# A nanobody interface on the chemotaxis protein CheX

## The starting design and its site

The starting design was a 114-residue nanobody whose CDR2 lay along a strand near the N-terminus of its target, the chemotaxis protein CheX from Cereibacter changlensis. All structures and effects described here came from computation, and none was measured experimentally.

Target sequence: MTGANILSLPLRLDHEGTRIVQEALRGLRGKALRVDAGKTTFLGALGLQVLLAAAEQWRSEGQGFAVTPCSPAFADDLLRLGAELSDLNEDQP

Starting nanobody: QVQLQESGGGLVQAGGSLRLSCAASGSISSAKYAGWYRQAPGKQREFVAISPGDITAYAGSVKGRFTISRDNAKNTVYLQMNSLEPEDTAVYYCNVRKGDDKYWGQGTQVTVSA

In silico complex, binder last:
Amino acid sequence: MTGANILSLPLRLDHEGTRIVQEALRGLRGKALRVDAGKTTFLGALGLQVLLAAAEQWRSEGQGFAVTPCSPAFADDLLRLGAELSDLNEDQP
Amino acid sequence: QVQLQESGGGLVQAGGSLRLSCAASGSISSAKYAGWYRQAPGKQREFVAISPGDITAYAGSVKGRFTISRDNAKNTVYLQMNSLEPEDTAVYYCNVRKGDDKYWGQGTQVTVSA
């Protein structure tokens, strides 16, 4: 995604980490966004809900949205929560 | 009620560095956000960097070259700008969010010559 903004997720997307990310996302609207989950060691259910909503919002505005890279812990937590990376990433198989 | 004043702008050659400062009139230790935006002539203001809590976000064009930080003891937000390019030429504005209120500085000019 050329010209995208880049948001580095916190180590833990628990309740507090999710609040911080939600506020950051408000400030990042209007341009394609790459979400770097490479250092994240925990993804909670609320964090996933915020990321899913953001993916839909960016897509509805015609902007690219991708979560990449992903740590192994982030990927494991996605599966635990019943989601797939393709739920977050437009055009990712 | 926070007033912000940017400083540290100026003229620099491509490849050079500048550090911008944003002095706050009140405590920023309780602020949820600090950020930097820029506006080039004839263009809309664009996002540069924010530091909500202990995480950061950057525009892709500045990632790896610019670093946002703050010093709560001095009530100051910084933007360290390295490897500057002519395309970085703009007025740079700092911004702080405290509760539901957003506060903006007046801006500082950065000009990068080839």

Residues are numbered sequentially along each chain, without an antibody numbering scheme, and those of the target are marked as CheX.

The nanobody's Thr56, Tyr58 and Gly60 paired their backbones with CheX Ser8, Ile6 and Ala4, respectively. Phe47, Ile50, Pro52, Ile55 and Ala57 covered a largely nonpolar patch formed by CheX Leu7, Pro10 and the helix residues Ile20, Ala24 and Leu28. Arg97 in CDR3 formed a salt bridge with CheX Glu23. Each variant was made from, and compared with, the best design so far, here called the working design.

## The helix face

The first variant was Tyr33→Lys + Pro52→Met + Ile55→Val. Tyr33 had rested on CheX Glu23, Pro52 on CheX Ile20 and Ala24, and Ile55 on CheX Pro10 and Ile20. The predicted effect was positive, and all three swaps entered the working design. Met52 extended its position's packing to CheX Glu23, Val55 kept the same partners, and Lys33 only grazed CheX Gly27. Arg97 also ceased to lie near the like-charged CheX Arg26. Better coverage of the helix may have helped, but no single swap could be credited.

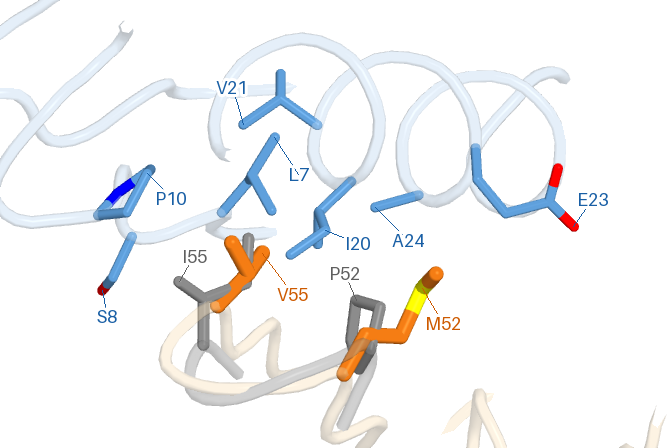
Ile55→Val and Pro52→Met beside CheX Pro10, Ile20, Glu23 and Ala24, with old side chains in gray, new ones in orange and target residues in blue. Throughout, dashed lines are the polar contacts of just the one model drawn; some don't hold up in repeat predictions, and the text doesn't count them.

Val55→Ile restored the original residue where valine lay against CheX Pro10 and Ile20. This had a strongly negative predicted effect, and the complex could no longer be placed with confidence. Since the starting design had accommodated isoleucine, the room for its extra carbon probably depended on the other swaps, perhaps the nearby Met52.

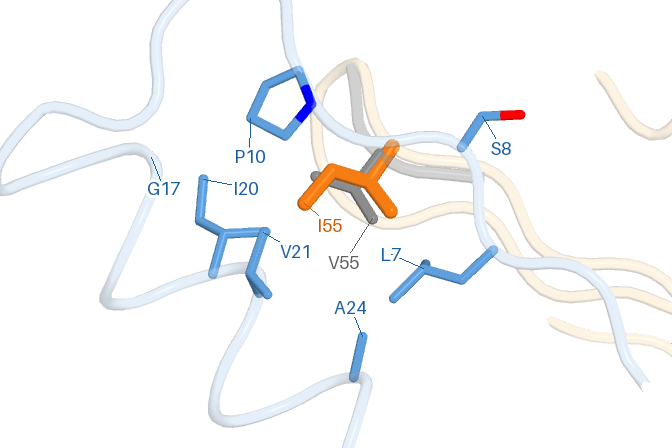
Val55→Ile among CheX Leu7, Pro10, Ile20 and Val21.

## The strand edge and adjoining loop

In Ala34→Leu + Tyr58→Arg, the alanine had no consistent target contact, while the tyrosine paired through its backbone with CheX Ile6. The pair was carried forward after a positive predicted effect. Leu34 remained off the interface and Arg58 kept the pairing, while the Gly60 backbone exchanged its hydrogen bond with CheX Ala4 for one to CheX Asn5. These contacts did not reveal which swap mattered.

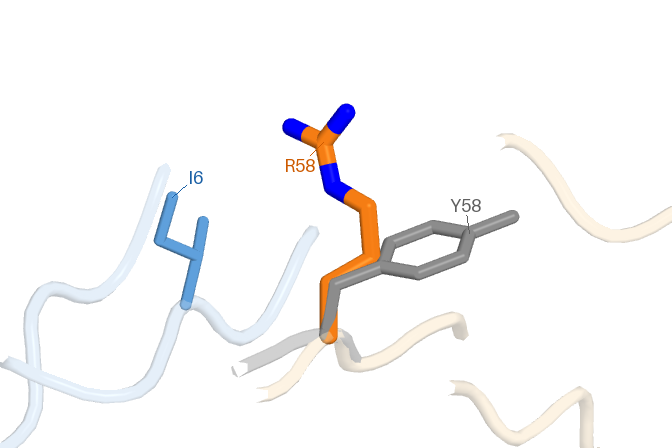
Tyr58→Arg next to CheX Ile6.

Asp54→Leu replaced a residue that packed on CheX Pro10, hydrogen-bonded to the backbone of CheX Leu11, and used its own backbone to bond with CheX Lys39. The predicted effect was sharply negative, leaving no reliable pose. Leucine is close to aspartate in shape but cannot accept a side-chain hydrogen bond, which suggested that polarity mattered here.

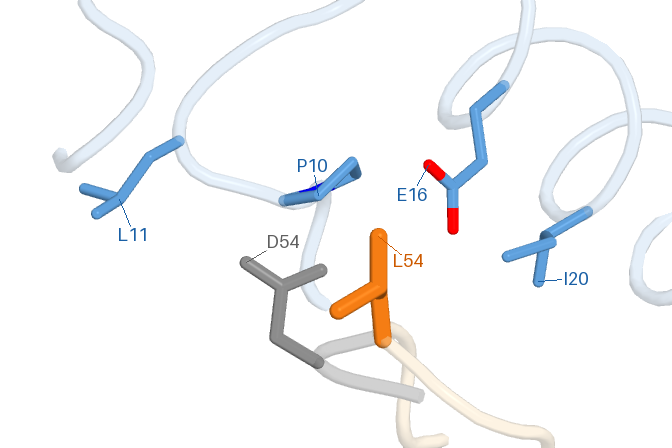
Asp54→Leu near CheX Pro10 and Leu11.

Arg58→Trp + Ala59→Gly altered the backbone partner of CheX Ile6 and an alanine that only brushed CheX Asn5. A large negative effect was predicted. Both contacts survived, so the cause was unclear; losing arginine or loosening the strand with glycine could each have contributed.

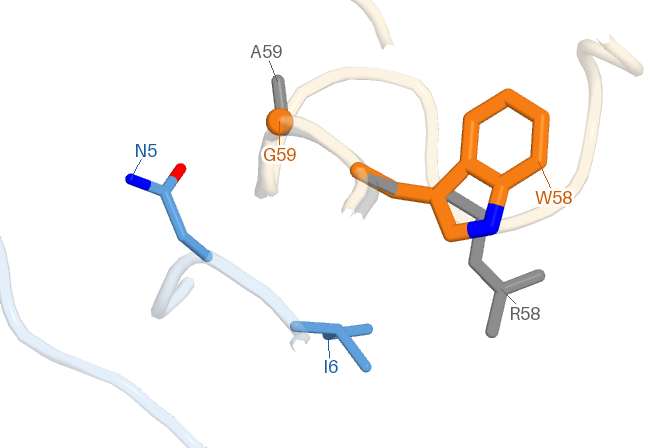
Arg58→Trp and Ala59→Gly opposite CheX Asn5 and Ile6.

## Side chains facing Glu23 and Ile6 of CheX

Met52→Arg + Ala59→Trp enlarged both the residue lying on CheX Glu23 and Ala24 and the one skimming CheX Asn5. The predicted effect was strongly negative, and no dependable binding arrangement emerged. Either a charge on the helix face or a bulky ring beside the strand might have been responsible.

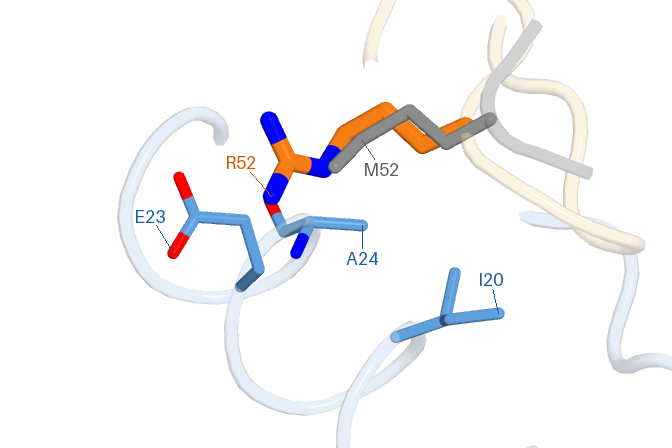
Met52→Arg laid onto the earlier design's pose, with CheX Ile20, Glu23 and Ala24.

Met52→Lys + Arg58→Thr + Arg97→Asn changed the packing on CheX Glu23 and Ala24, the residue paired with CheX Ile6, and the salt bridge to CheX Glu23. Together they had a large negative predicted effect. Thr58 kept the backbone pairing, but Lys52 made only glancing contact with CheX Ile20 and Glu23, and Asn97 had no steady partner. Lost packing and the lost salt bridge were both plausible costs.

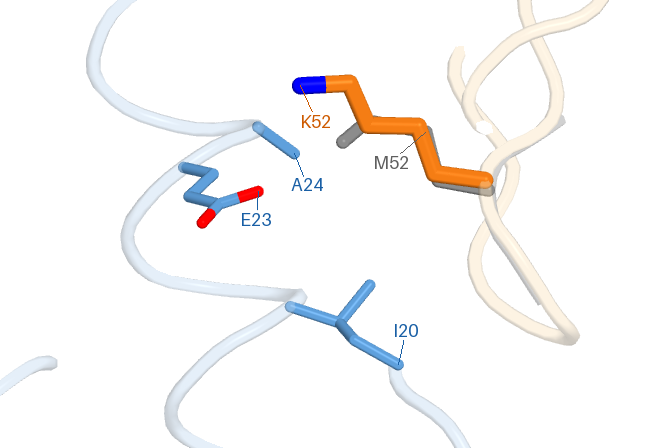
Met52→Lys facing CheX Ile20, Glu23 and Ala24.

Arg58→Leu changed only the residue whose backbone bonded to CheX Ile6. Its predicted effect was negative, though not severely so. The bond persisted, and the nanobody's Lys63 came near the like-charged CheX Arg34. The side chain at 58 therefore seemed to matter beyond its backbone contact, possibly by influencing how the neighboring framework sat.

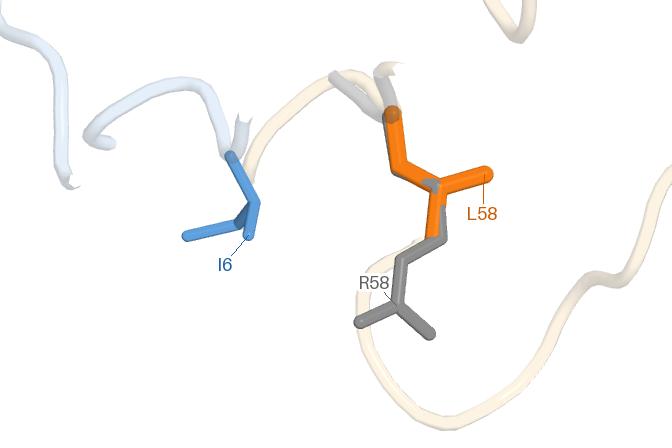
Arg58→Leu alongside CheX Ile6.

Met52→Arg was then made alone, again removing the methionine from CheX Glu23 and Ala24. The prediction showed a large negative effect and no trustworthy pose. This swap was thus sufficient to disrupt the model without Trp59. Despite the nearby glutamate, the position probably needed nonpolar packing more than a complementary charge.

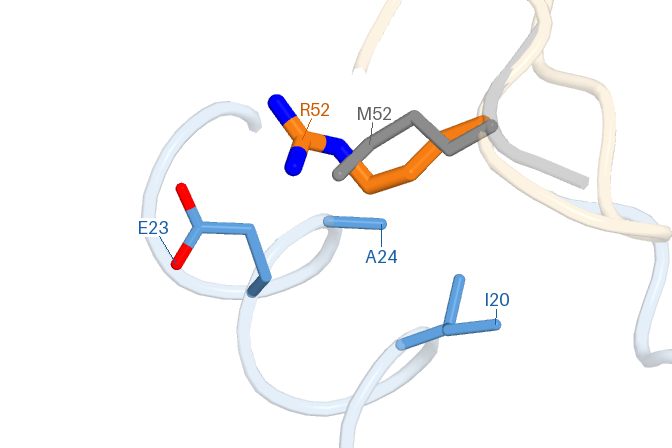
Met52→Arg placed on the earlier design's pose, beside CheX Ile20, Glu23 and Ala24.

## The CDR2 turn and the strand that follows it

Val55→Ile was revisited in the design containing Leu34 and Arg58, where valine touched CheX Pro10, Ile20 and Val21. Here too the predicted effect was strongly negative. A pose was retained this time, with isoleucine meeting the same residues. Added bulk without new partners was consistent with a tight fit, although the contacts alone did not show crowding.

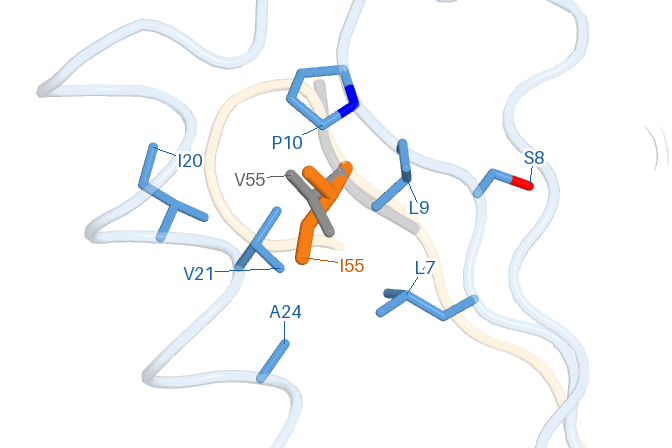
Val55→Ile surrounded by CheX Leu7, Pro10, Ile20 and Val21.

Asp54→Phe + Ala57→Ser replaced the aspartate engaging CheX Pro10, Leu11 and Lys39 and the alanine resting on CheX Leu7 and Leu28. The predicted effect was negative by a wide margin. The nanobody adopted a different pose, with Phe54 on CheX Leu81 and Gly82 and Ser57 bonded to the backbone of CheX Gln49. These new contacts more likely reflected loss of the original fit than a useful second site.

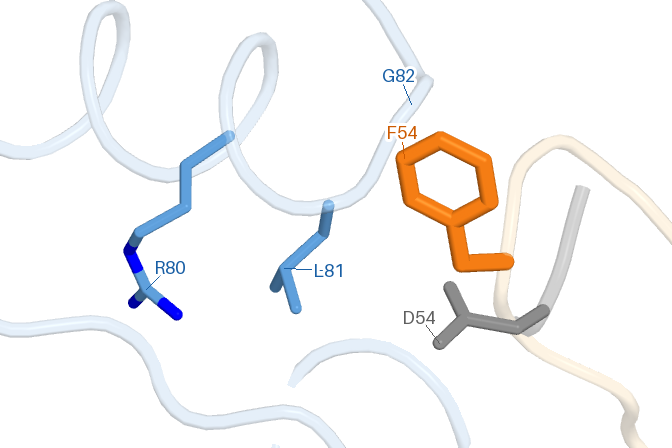
Asp54→Phe near CheX Arg80, Leu81 and Gly82, with the old binder laid onto the new pose.

Thr56→Asp + Arg58→Gln + Ala59→Val spanned the residues pairing with CheX Ser8 and Ile6 and lightly touching CheX Asn5. A strongly negative predicted effect followed, with no confident placement. Aspartate is a poorer strand former than threonine, which may have weakened the pairing, but the three swaps could not be separated.

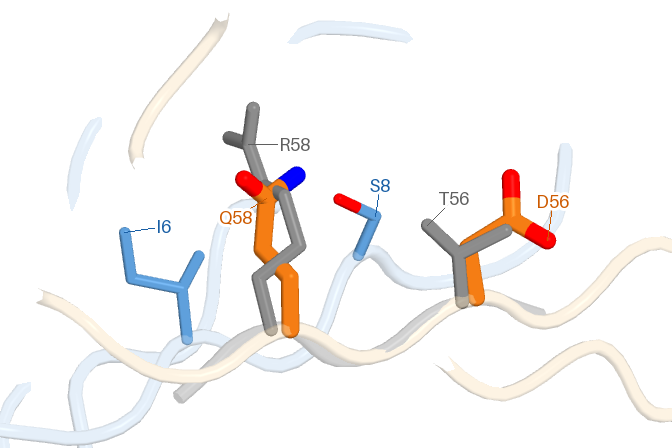
Thr56→Asp and Arg58→Gln across from CheX Ile6 and Ser8.

Asp54→Asn + Arg58→Gln put neutral amides in place of the aspartate contacting CheX Pro10, Leu11 and Lys39 and the arginine paired with CheX Ile6. Their predicted effect was large and negative. Gln58 kept the pairing and also packed on CheX Ile6, but Asn54 lost the hydrogen bonds and scarcely reached CheX Pro10. The carboxylate may have been needed to hold the loop, although the swap at 58 could have shared the cost.

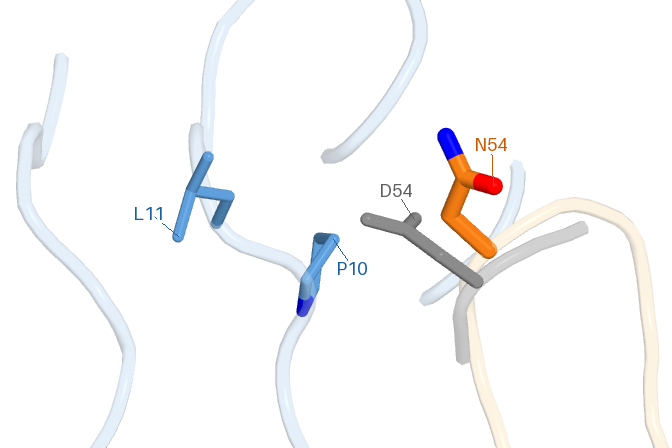
Asp54→Asn next to CheX Pro10 and Leu11.

Val55→Ala shortened the side chain lying on CheX Pro10, Ile20 and Val21. The predicted effect was essentially neutral, and valine stayed in the working design. Alanine made only faint contact with CheX Ser8, Pro10 and Ile20, so avoiding excess bulk here appeared more important than filling the space.

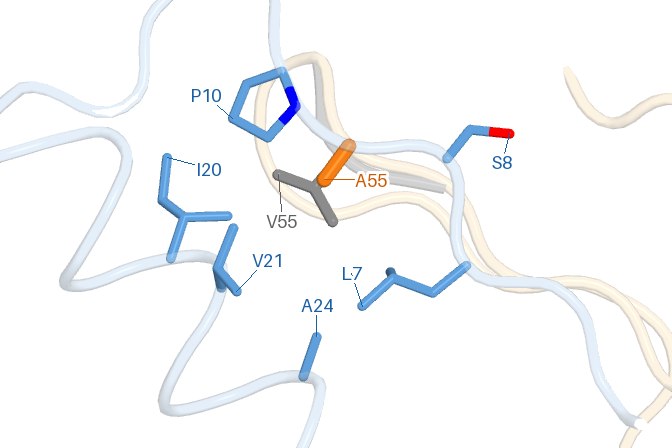
Val55→Ala amid CheX Ser8, Pro10, Ile20 and Val21.

## Contacts across CDR2

Ser30→Asn + Met52→Arg + Arg58→Tyr combined a CDR1 position lacking steady contact with the residues packed on CheX Glu23 and Ala24 and paired with CheX Ile6. The predicted effect was heavily negative, and the pose became uncertain. Arg52 had done as much alone, so little could be inferred about the other swaps.

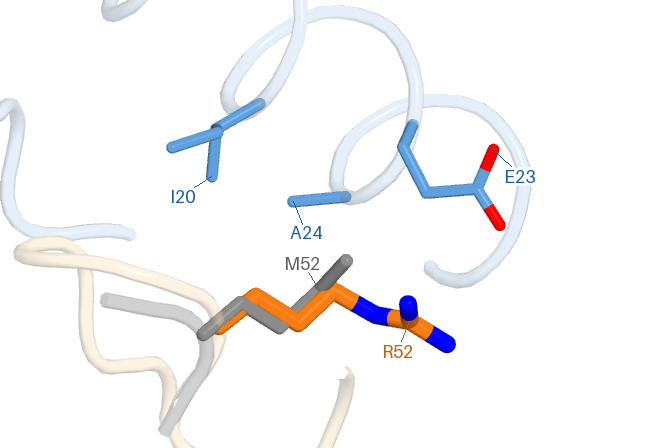
Met52→Arg superimposed on the earlier design's pose, with CheX Ile20, Glu23 and Ala24.

Asp54→Phe, now by itself, removed the aspartate at CheX Pro10, Leu11 and Lys39. A large negative effect was predicted, without any credible pose. As with leucine, a hydrophobic side chain apparently could not substitute for the hydrogen bond to the target's loop.

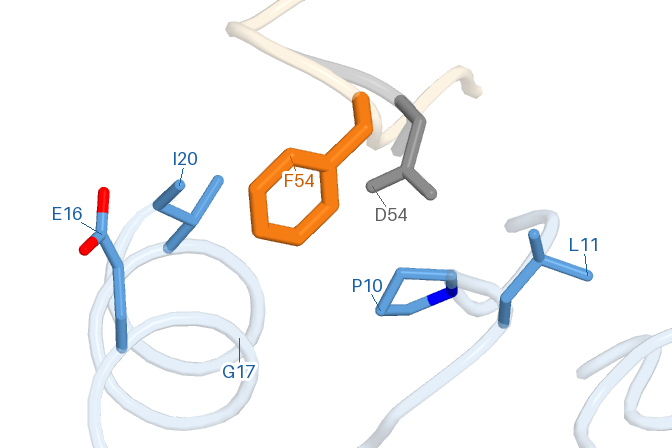
Asp54→Phe by CheX Pro10, Leu11 and Ile20.

Val55→Ile + Thr56→Lys + Arg58→Tyr changed the valine on CheX Pro10, Ile20 and Val21 and the backbone partners of CheX Ser8 and Ile6. This combination had a strongly negative predicted effect. Both pairings held, and Ile55 additionally reached CheX Leu7. However, Asp54 lost its bond to CheX Leu11, and Gly60 returned from CheX Asn5 to Ala4. Isoleucine may have displaced the turn, though its role was not isolated here.

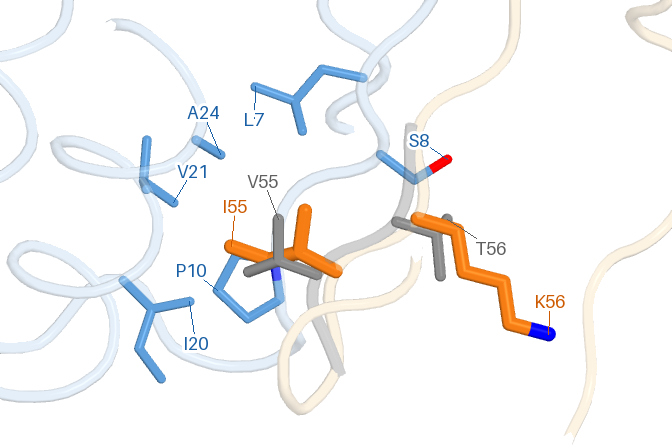
Val55→Ile and Thr56→Lys near CheX Leu7, Ser8, Pro10 and Ile20.

Asp54→Arg reversed the charge of the residue contacting CheX Pro10, Leu11 and Lys39. The predicted effect was negative, but less so than for leucine or phenylalanine. Arginine lost the hydrogen bonds and only brushed CheX Pro10. Its flexible, polar side chain may have escaped into solvent, sparing the pose without anchoring it.

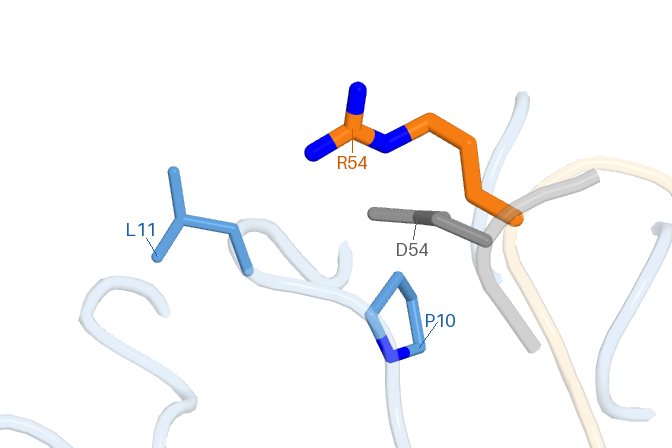
Asp54→Arg beside CheX Pro10 and Leu11.

Ala57→Ile enlarged the small residue resting on CheX Leu7 and Leu28. Its predicted effect was positive, and it joined the working design. Ile57 kept those partners and reached CheX Ala24, while Thr56 gained a further hydrogen bond to CheX Ser8 and Phe47 lost contact with CheX Leu28. A branched, strand-favoring side chain probably filled the space between the target's strand and helix better than alanine had.

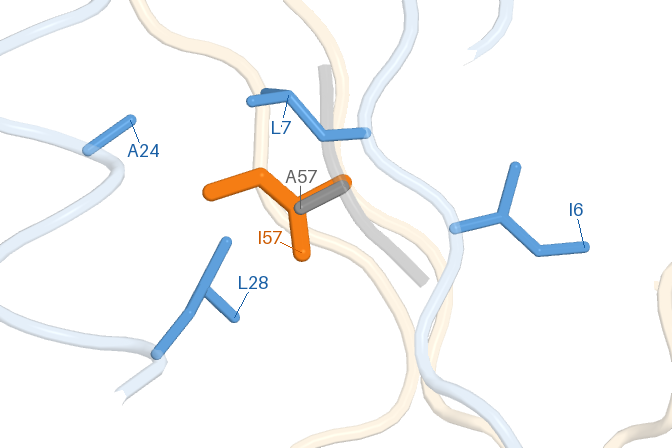
Ala57→Ile among CheX Ile6, Leu7, Ala24 and Leu28.

## The resulting interface

The best design carried Tyr33→Lys + Ala34→Leu + Pro52→Met + Ile55→Val + Ala57→Ile + Tyr58→Arg. Its interface was modelled with confidence, and the overall predicted effect relative to the start was strongly positive.

Final nanobody: QVQLQESGGGLVQAGGSLRLSCAASGSISSAKKLGWYRQAPGKQREFVAISMGDVTIRAGSVKGRFTISRDNAKNTVYLQMNSLEPEDTAVYYCNVRKGDDKYWGQGTQVTVSA

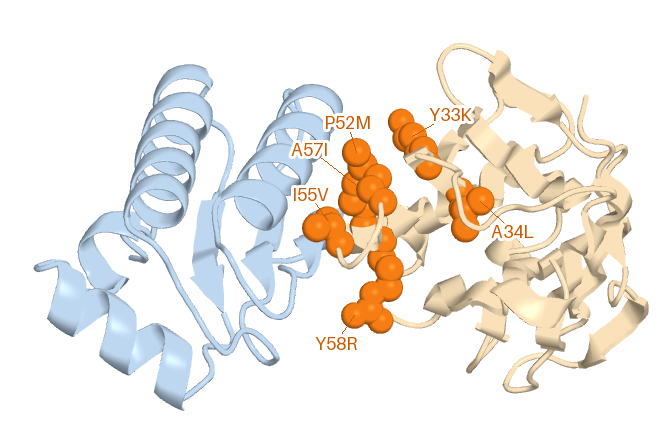
The final complex, with CheX in pale blue, the nanobody in pale orange and side chains differing from the start as orange spheres.

The predictions favored a binder whose CDR2 extended the CheX strand, with Thr56 and Arg58 pairing with CheX Ser8 and Ile6, and Phe47 and Gly60 meeting CheX Asn5. Arginine was preferred to leucine at 58 for reasons the contacts left open. On the nonpolar patch, they favored a branched hydrophobe at 57 against CheX Leu7, Ala24 and Leu28, an uncharged methionine at 52 on CheX Glu23 and Ala24, and a small valine or alanine at 55 beside CheX Pro10 and Ile20. Aspartate at 54 was preferred for securing the loop at CheX Leu11. The changes they advised against were a positive charge at 52, a side chain larger than valine at 55, and any of the tested replacements for Asp54, especially the hydrophobic ones.